User: The target is an HTH arsR-type domain-containing protein from Rhodobacterales.

Target sequence: MKHESHSPEDVDVFASQFAALGSEHRLSVLRTLVRAGPEGLSIGALGERCGITGSTLTHHMKILAAAGLVTQEKQGRSIICVAAEMDVMRALSDYLLSECCADCPTEKDADHG

Starting nanobody, numbered sequentially: EVQLVESGGGLVQPGRSLTLSCAASGFRLSLRPTGWYRQAPGKQRELVAAIFNRNTEYIDSVRGRFTISRDNAKNSIYLQMNSLRPEDTALYYCARGKGGNLNSVEYDYWGQGTQVTVSS

Advisor: The structures and binding effects here are all model predictions, so experiments might show something different.

User: Is R32->K in the binder's CDR1 a favourable change for binding?

Advisor: No, it is predicted to be unfavourable. Arginine forms salt bridges with target D10 and D12 and hydrogen-bonds to the backbone of target E9. With lysine, the binder cannot be placed reliably. Positive charge alone seems insufficient, perhaps because arginine's broad guanidinium group can engage several partners at once. The starting design remains the current lead.

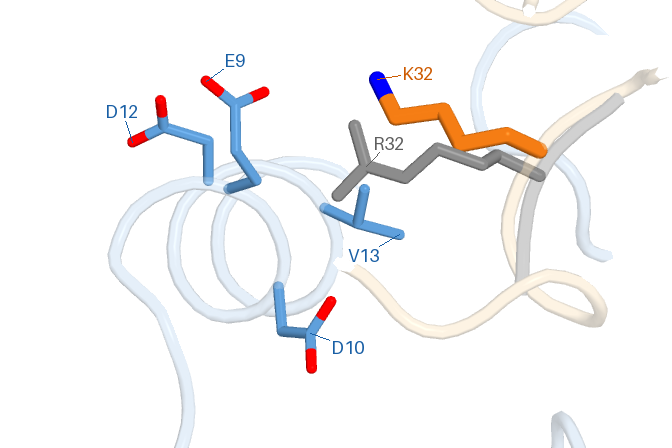
R32->K, with the old side chain in gray, the new one in orange, and target E9, D10, D12 and V13 in blue. Here and below, any dashes link polar atoms that lie close in one sampled model; the description keeps to bonds found in a majority of the models.

User: What happens to binding when the binder carries S30->F?

Advisor: Binding is predicted to improve. This CDR1 serine hydrogen-bonds to target D87, whereas phenylalanine lies against D87, V88 and A91 on a target helix. Covering that partly nonpolar patch probably outweighs the lost bond. Nearby, binder R28 and L31 lose contact with target A91, and R28 takes over from binder R32 in pairing with target D10. This variant becomes the current lead.

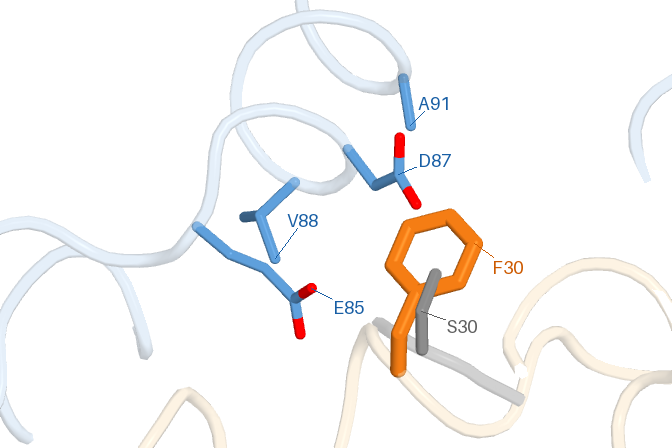
S30->F beside target D87, V88 and A91.

User: Would N55->I in CDR2 be a gain or a loss?

Advisor: Neither one, by prediction. Asparagine only grazes the target strand from T71 to E73. Isoleucine rests against E73, but the firmer contact brings no clear benefit, so N55 stays.

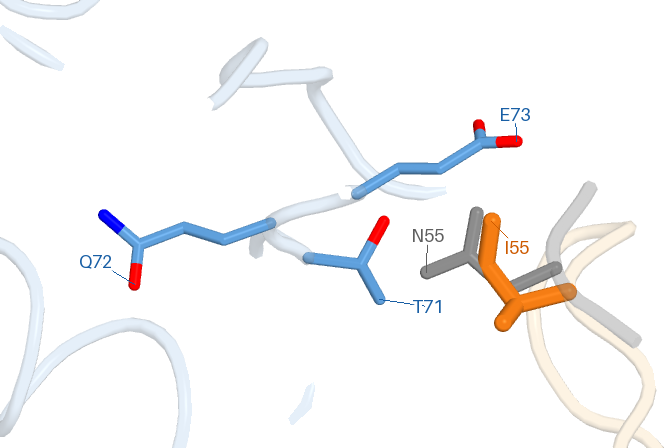
N55->I beside target T71, Q72 and E73.

User: Suppose someone swaps in G100->Y in CDR3. Is that an upgrade?

Advisor: No, the prediction is more of a wash. Glycine hardly reaches the target, while tyrosine meets target V13, A66, A67 and G68, and binder L31 also gains contact with V13. The contacts do not explain why this fails to help. The mutation is not kept.

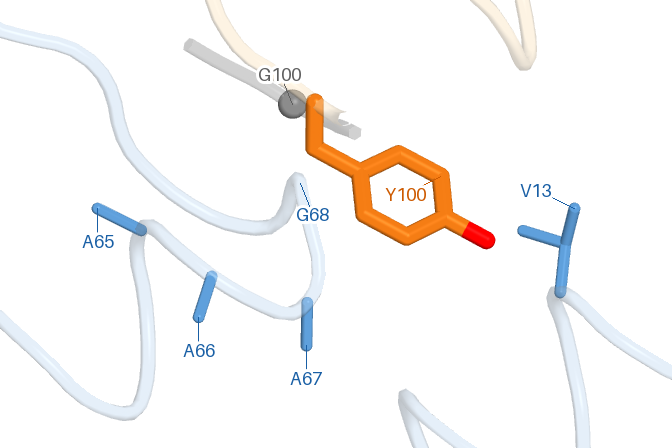
G100->Y with target V13 and A65 through G68.

User: Following G26->R, how does the binder compare with the current lead?

Advisor: It is expected to bind comparably. The backbone of this CDR1 glycine hydrogen-bonds to target S7. Arginine loses that bond and merely brushes target E9, which suggests the bond is dispensable. The current lead keeps G26.

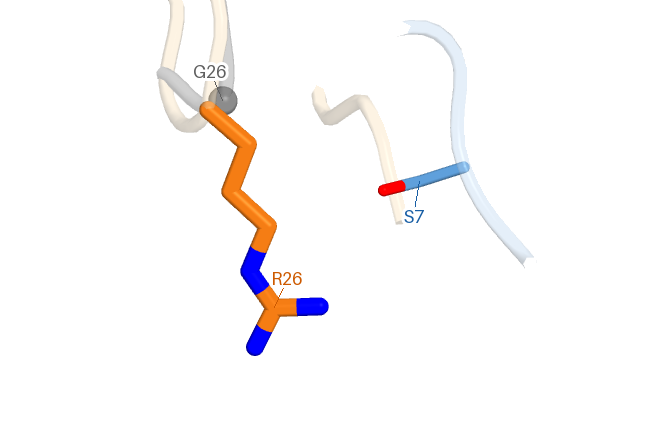
G26->R near target S7.

User: Could you say whether L31->Q is a favourable change?

Advisor: It is predicted to be strongly unfavourable. Leucine in CDR1 nestles against target D10, F14 and V88, spanning two helices. Glutamine trades these for target V13, and binder R28 loses its salt bridge to target D10. A polar amide probably suits this largely greasy spot poorly, and L31 stays.

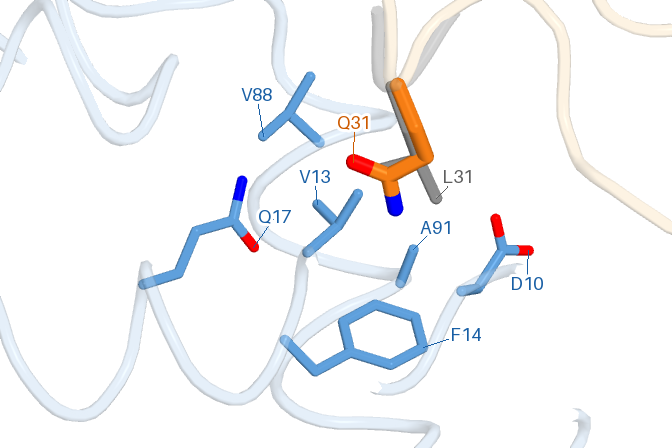
L31->Q among target D10, V13, F14 and V88.

User: What happens to binding with N53->I in CDR2?

Advisor: Predicted binding deteriorates. Asparagine sits against target T71 and A84, hydrogen-bonding to T71 and to the target backbone at A83 and E85. Isoleucine touches target G68, T71 and A84, but its side chain cannot make those bonds, which is the likely cost. Elsewhere, binder L31 gains target V13 and binder G26 loses its bond to target S7. N53 is retained.

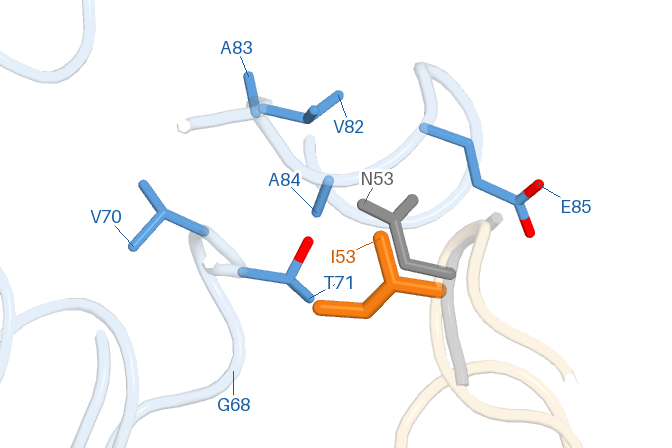
N53->I with target G68, T71, A83, A84 and E85.

User: Would R28->L + F52->W + E57->N be a gain or a loss?

Advisor: A predicted gain. In CDR1, leucine gives up arginine's hydrogen bond to target H6 and salt bridge to target D10, but keeps the backbone bond to D10 and leans against that residue. In CDR2, tryptophan keeps phenylalanine's contact with target G68 but not T71, while position 57 has no lasting contact before or after. Binder L31 also picks up target V13. No single mutation can be credited, and all three enter the current lead.

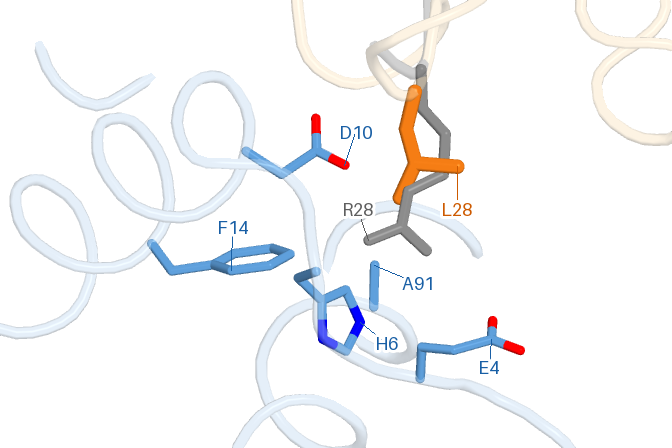
R28->L near target H6, D10 and F14.

User: Suppose someone swaps in L31->I. Is that an upgrade?

Advisor: No, it is modelled as a wash. Isoleucine keeps leucine's contacts with target D10, V13 and F14 but misses V88, and binder R32 shifts its salt bridge from target E9 to D12. Compared with glutamine, this suggests that nonpolar character matters more here than exact shape. L31 stays.

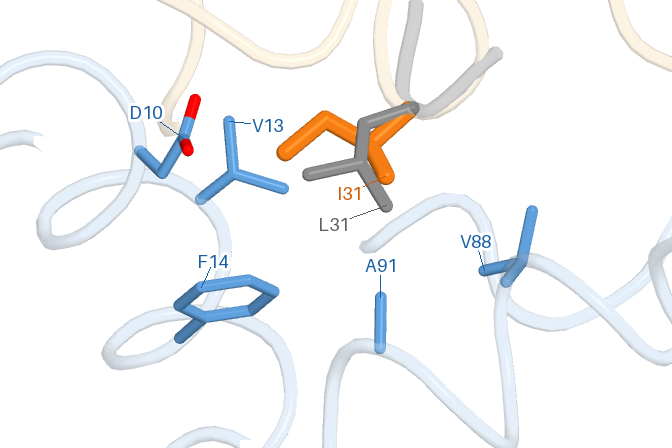
L31->I among target D10, V13, F14 and V88.

User: Following L28->K + F30->L + N55->I, how does the binder compare with the current lead?

Advisor: It is predicted to bind worse. Lysine keeps the backbone bond to target D10 but no longer rests against it. Leucine at 30 loses target A91, and isoleucine at 55 exchanges a hydrogen bond and contact with target E73 for contact with T71. Binder R32 pairs with target D10 and D12 instead of E9, and binder N53 gains a bond to the backbone of target G68. This variant alone cannot show which mutation is responsible, and none is kept.

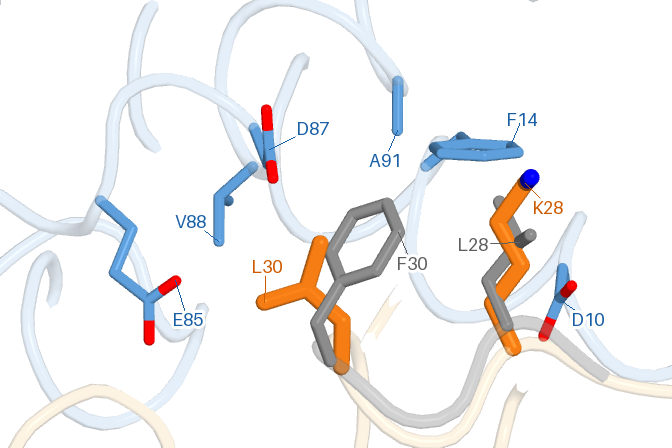
L28->K + F30->L with target D10, D87, V88 and A91.

User: Is L28->P a favourable change?

Advisor: No, the prediction is very unfavourable. Leucine's backbone bond and close contact with target D10 dwindle to a faint touch. Proline lacks a backbone NH and restricts loop shape, which may explain why binder V2, G26 and L31 also lose target E9, S7 and V13, respectively. New links from binder R32 to target D10 and binder N53 to target G68 do not compensate, so L28 stays.

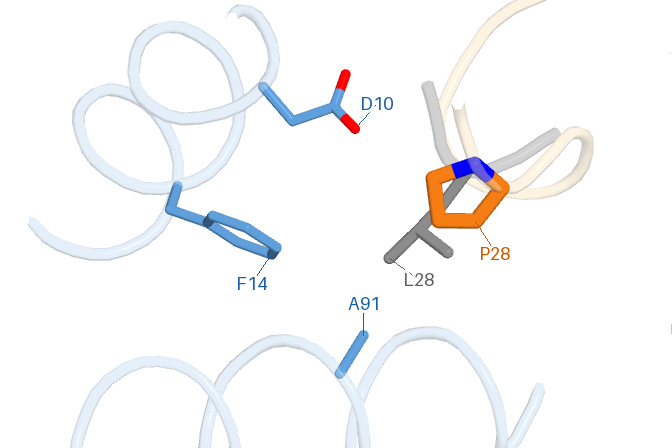
L28->P near target D10, F14 and A91.

User: What happens when the binder carries N53->G?

Advisor: Modelled binding deteriorates sharply. Asparagine fits against target T71 and A84 and bonds to the backbone of target E85, whereas the glycine variant has no dependable placement on the target. Since isoleucine also falls short, this site appears to need both some bulk and hydrogen bonding. N53 remains.

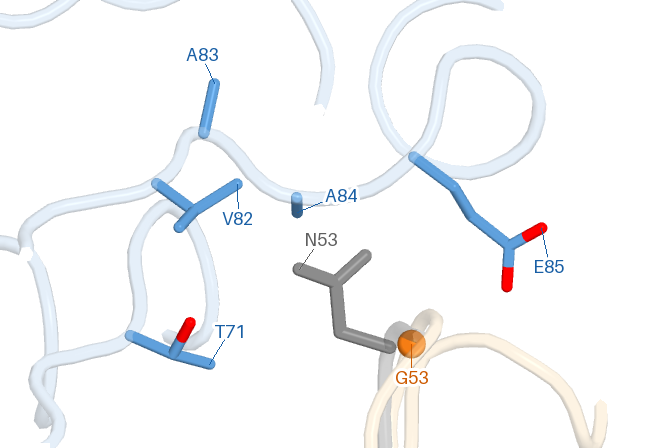
N53->G laid onto the earlier design's pose, with target T71, A83, A84 and E85.

User: Would G100->M be a gain or a loss?

Advisor: A gain, according to the prediction. Glycine only skims target A65 and A66, while methionine settles against target V13, A66 and G68. Its flexible chain may fit this nonpolar surface better than tyrosine's rigid ring, though the tyrosine variant comes from an earlier lead, so the comparison is imperfect. M100 joins the current lead.

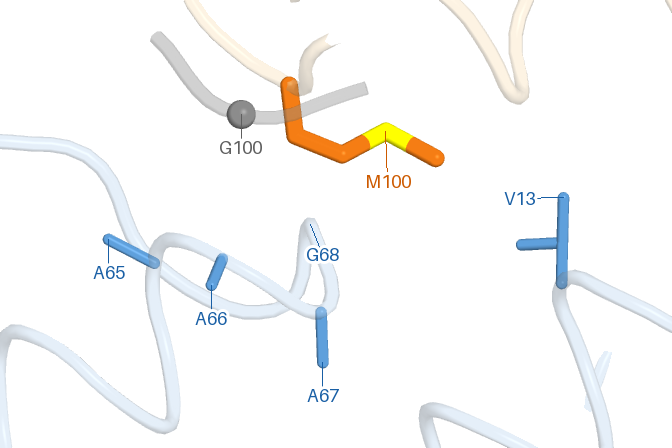
G100->M with target V13 and A65 through G68.

User: Suppose someone swaps in L28->E. Is that an upgrade?

Advisor: No, a predicted downgrade. The backbone bond to target D10 survives, but leucine's close fit against it is gone. Glutamate also brings negative charge near that aspartate, so repulsion may contribute. The current lead keeps L28.

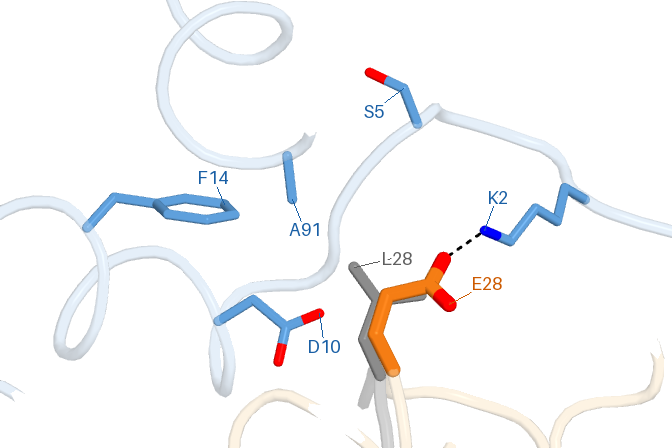
L28->E near target K2, S5, D10 and F14.

User: Following F30->L alone, how does the binder compare with the current lead?

Advisor: It is expected to bind worse. Leucine still meets target D87 and V88 but falls short of A91, and binder L31 loses target V88. A hydrogen bond gained between binder N55 and target E73 does not offset this. The ring's longer reach seems to matter, and F30 stays.

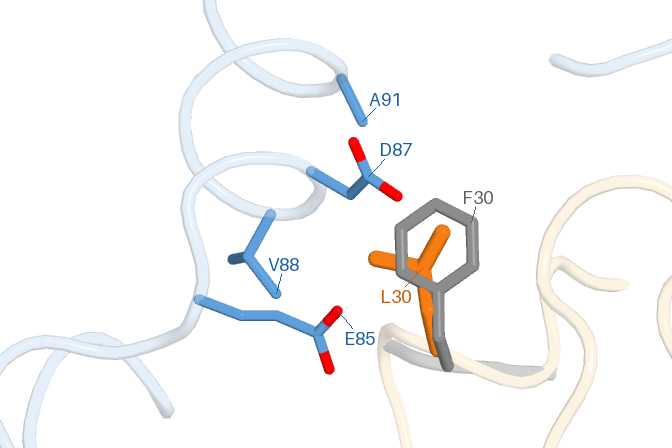
F30->L beside target D87, V88 and A91.

User: Could you say whether F30->I is favourable?

Advisor: It is computed to be highly unfavourable. Like leucine, isoleucine keeps target D87 and V88 but loses A91, and binder L31 again parts from V88. The contacts do not explain the larger penalty, though branching next to the backbone may fit the loop poorly. F30 is retained.

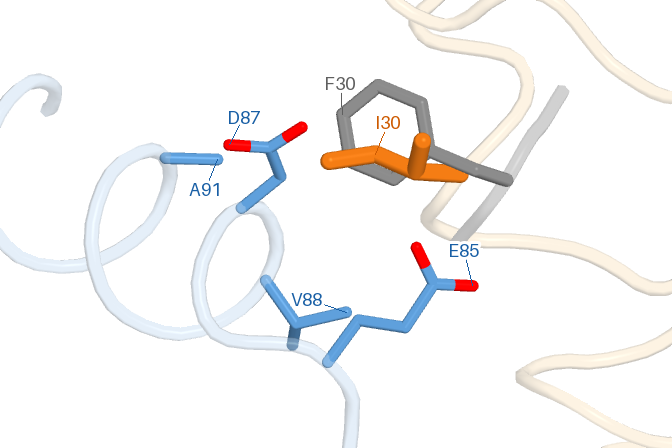
F30->I beside target D87, V88 and A91.

User: What happens to binding with R32->I?

Advisor: It is predicted to deteriorate greatly. In the current lead, arginine forms a salt bridge with target E9, bonds to its backbone and lies against target V13. Isoleucine makes no lasting contact, and new contacts from binder R96 to target E9 and binder M100 to target A67 do not rescue it. Together with the lysine variant, this points to a need for arginine's combination of charge, reach and hydrogen bonding. R32 stays.

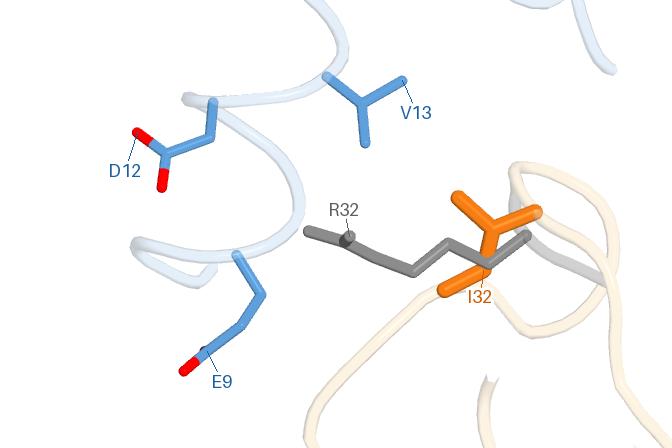
R32->I near target E9, D12 and V13.

User: Which design is best overall?

Advisor: The one carrying R28->L + S30->F + F52->W + E57->N + G100->M. It is predicted to bind far better than the starting nanobody, and its interface is modelled with confidence.

Final sequence: EVQLVESGGGLVQPGRSLTLSCAASGFLLFLRPTGWYRQAPGKQRELVAAIWNRNTNYIDSVRGRFTISRDNAKNSIYLQMNSLRPEDTALYYCARGKGMNLNSVEYDYWGQGTQVTVSS

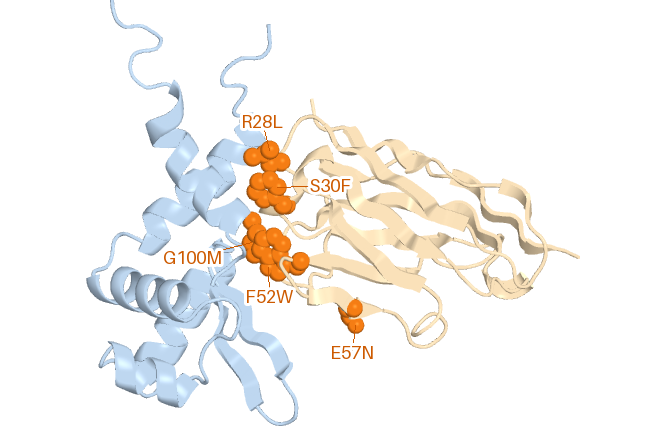
The whole final complex, with the target in pale blue, the binder in pale orange and the side chains that differ from the start as orange spheres.

User: What does this target want from a binder?

Advisor: The predictions favour nonpolar coverage of its helices, combined with specific polar anchors. In CDR1, that means phenylalanine at 30 across target D87, V88 and A91, leucine or isoleucine at 31 against target V13 and F14, and arginine at 32 facing the target's acidic E9, D10 and D12. Binder position 28 should keep its backbone bond to target D10, and leucine serves well there.

In CDR2, they favour asparagine at 53, bonding to the target backbone at E85. In CDR3, they favour methionine at 100 against target V13, A66 and G68. Binder positions 26 and 55 look more tolerant, while the separate value of W52 and N57 is unknown.

The predictions argue against proline or glutamate at binder position 28, smaller aliphatic side chains at 30, a polar amide at 31, and replacing R32 or N53, even with a swap as mild as lysine for arginine.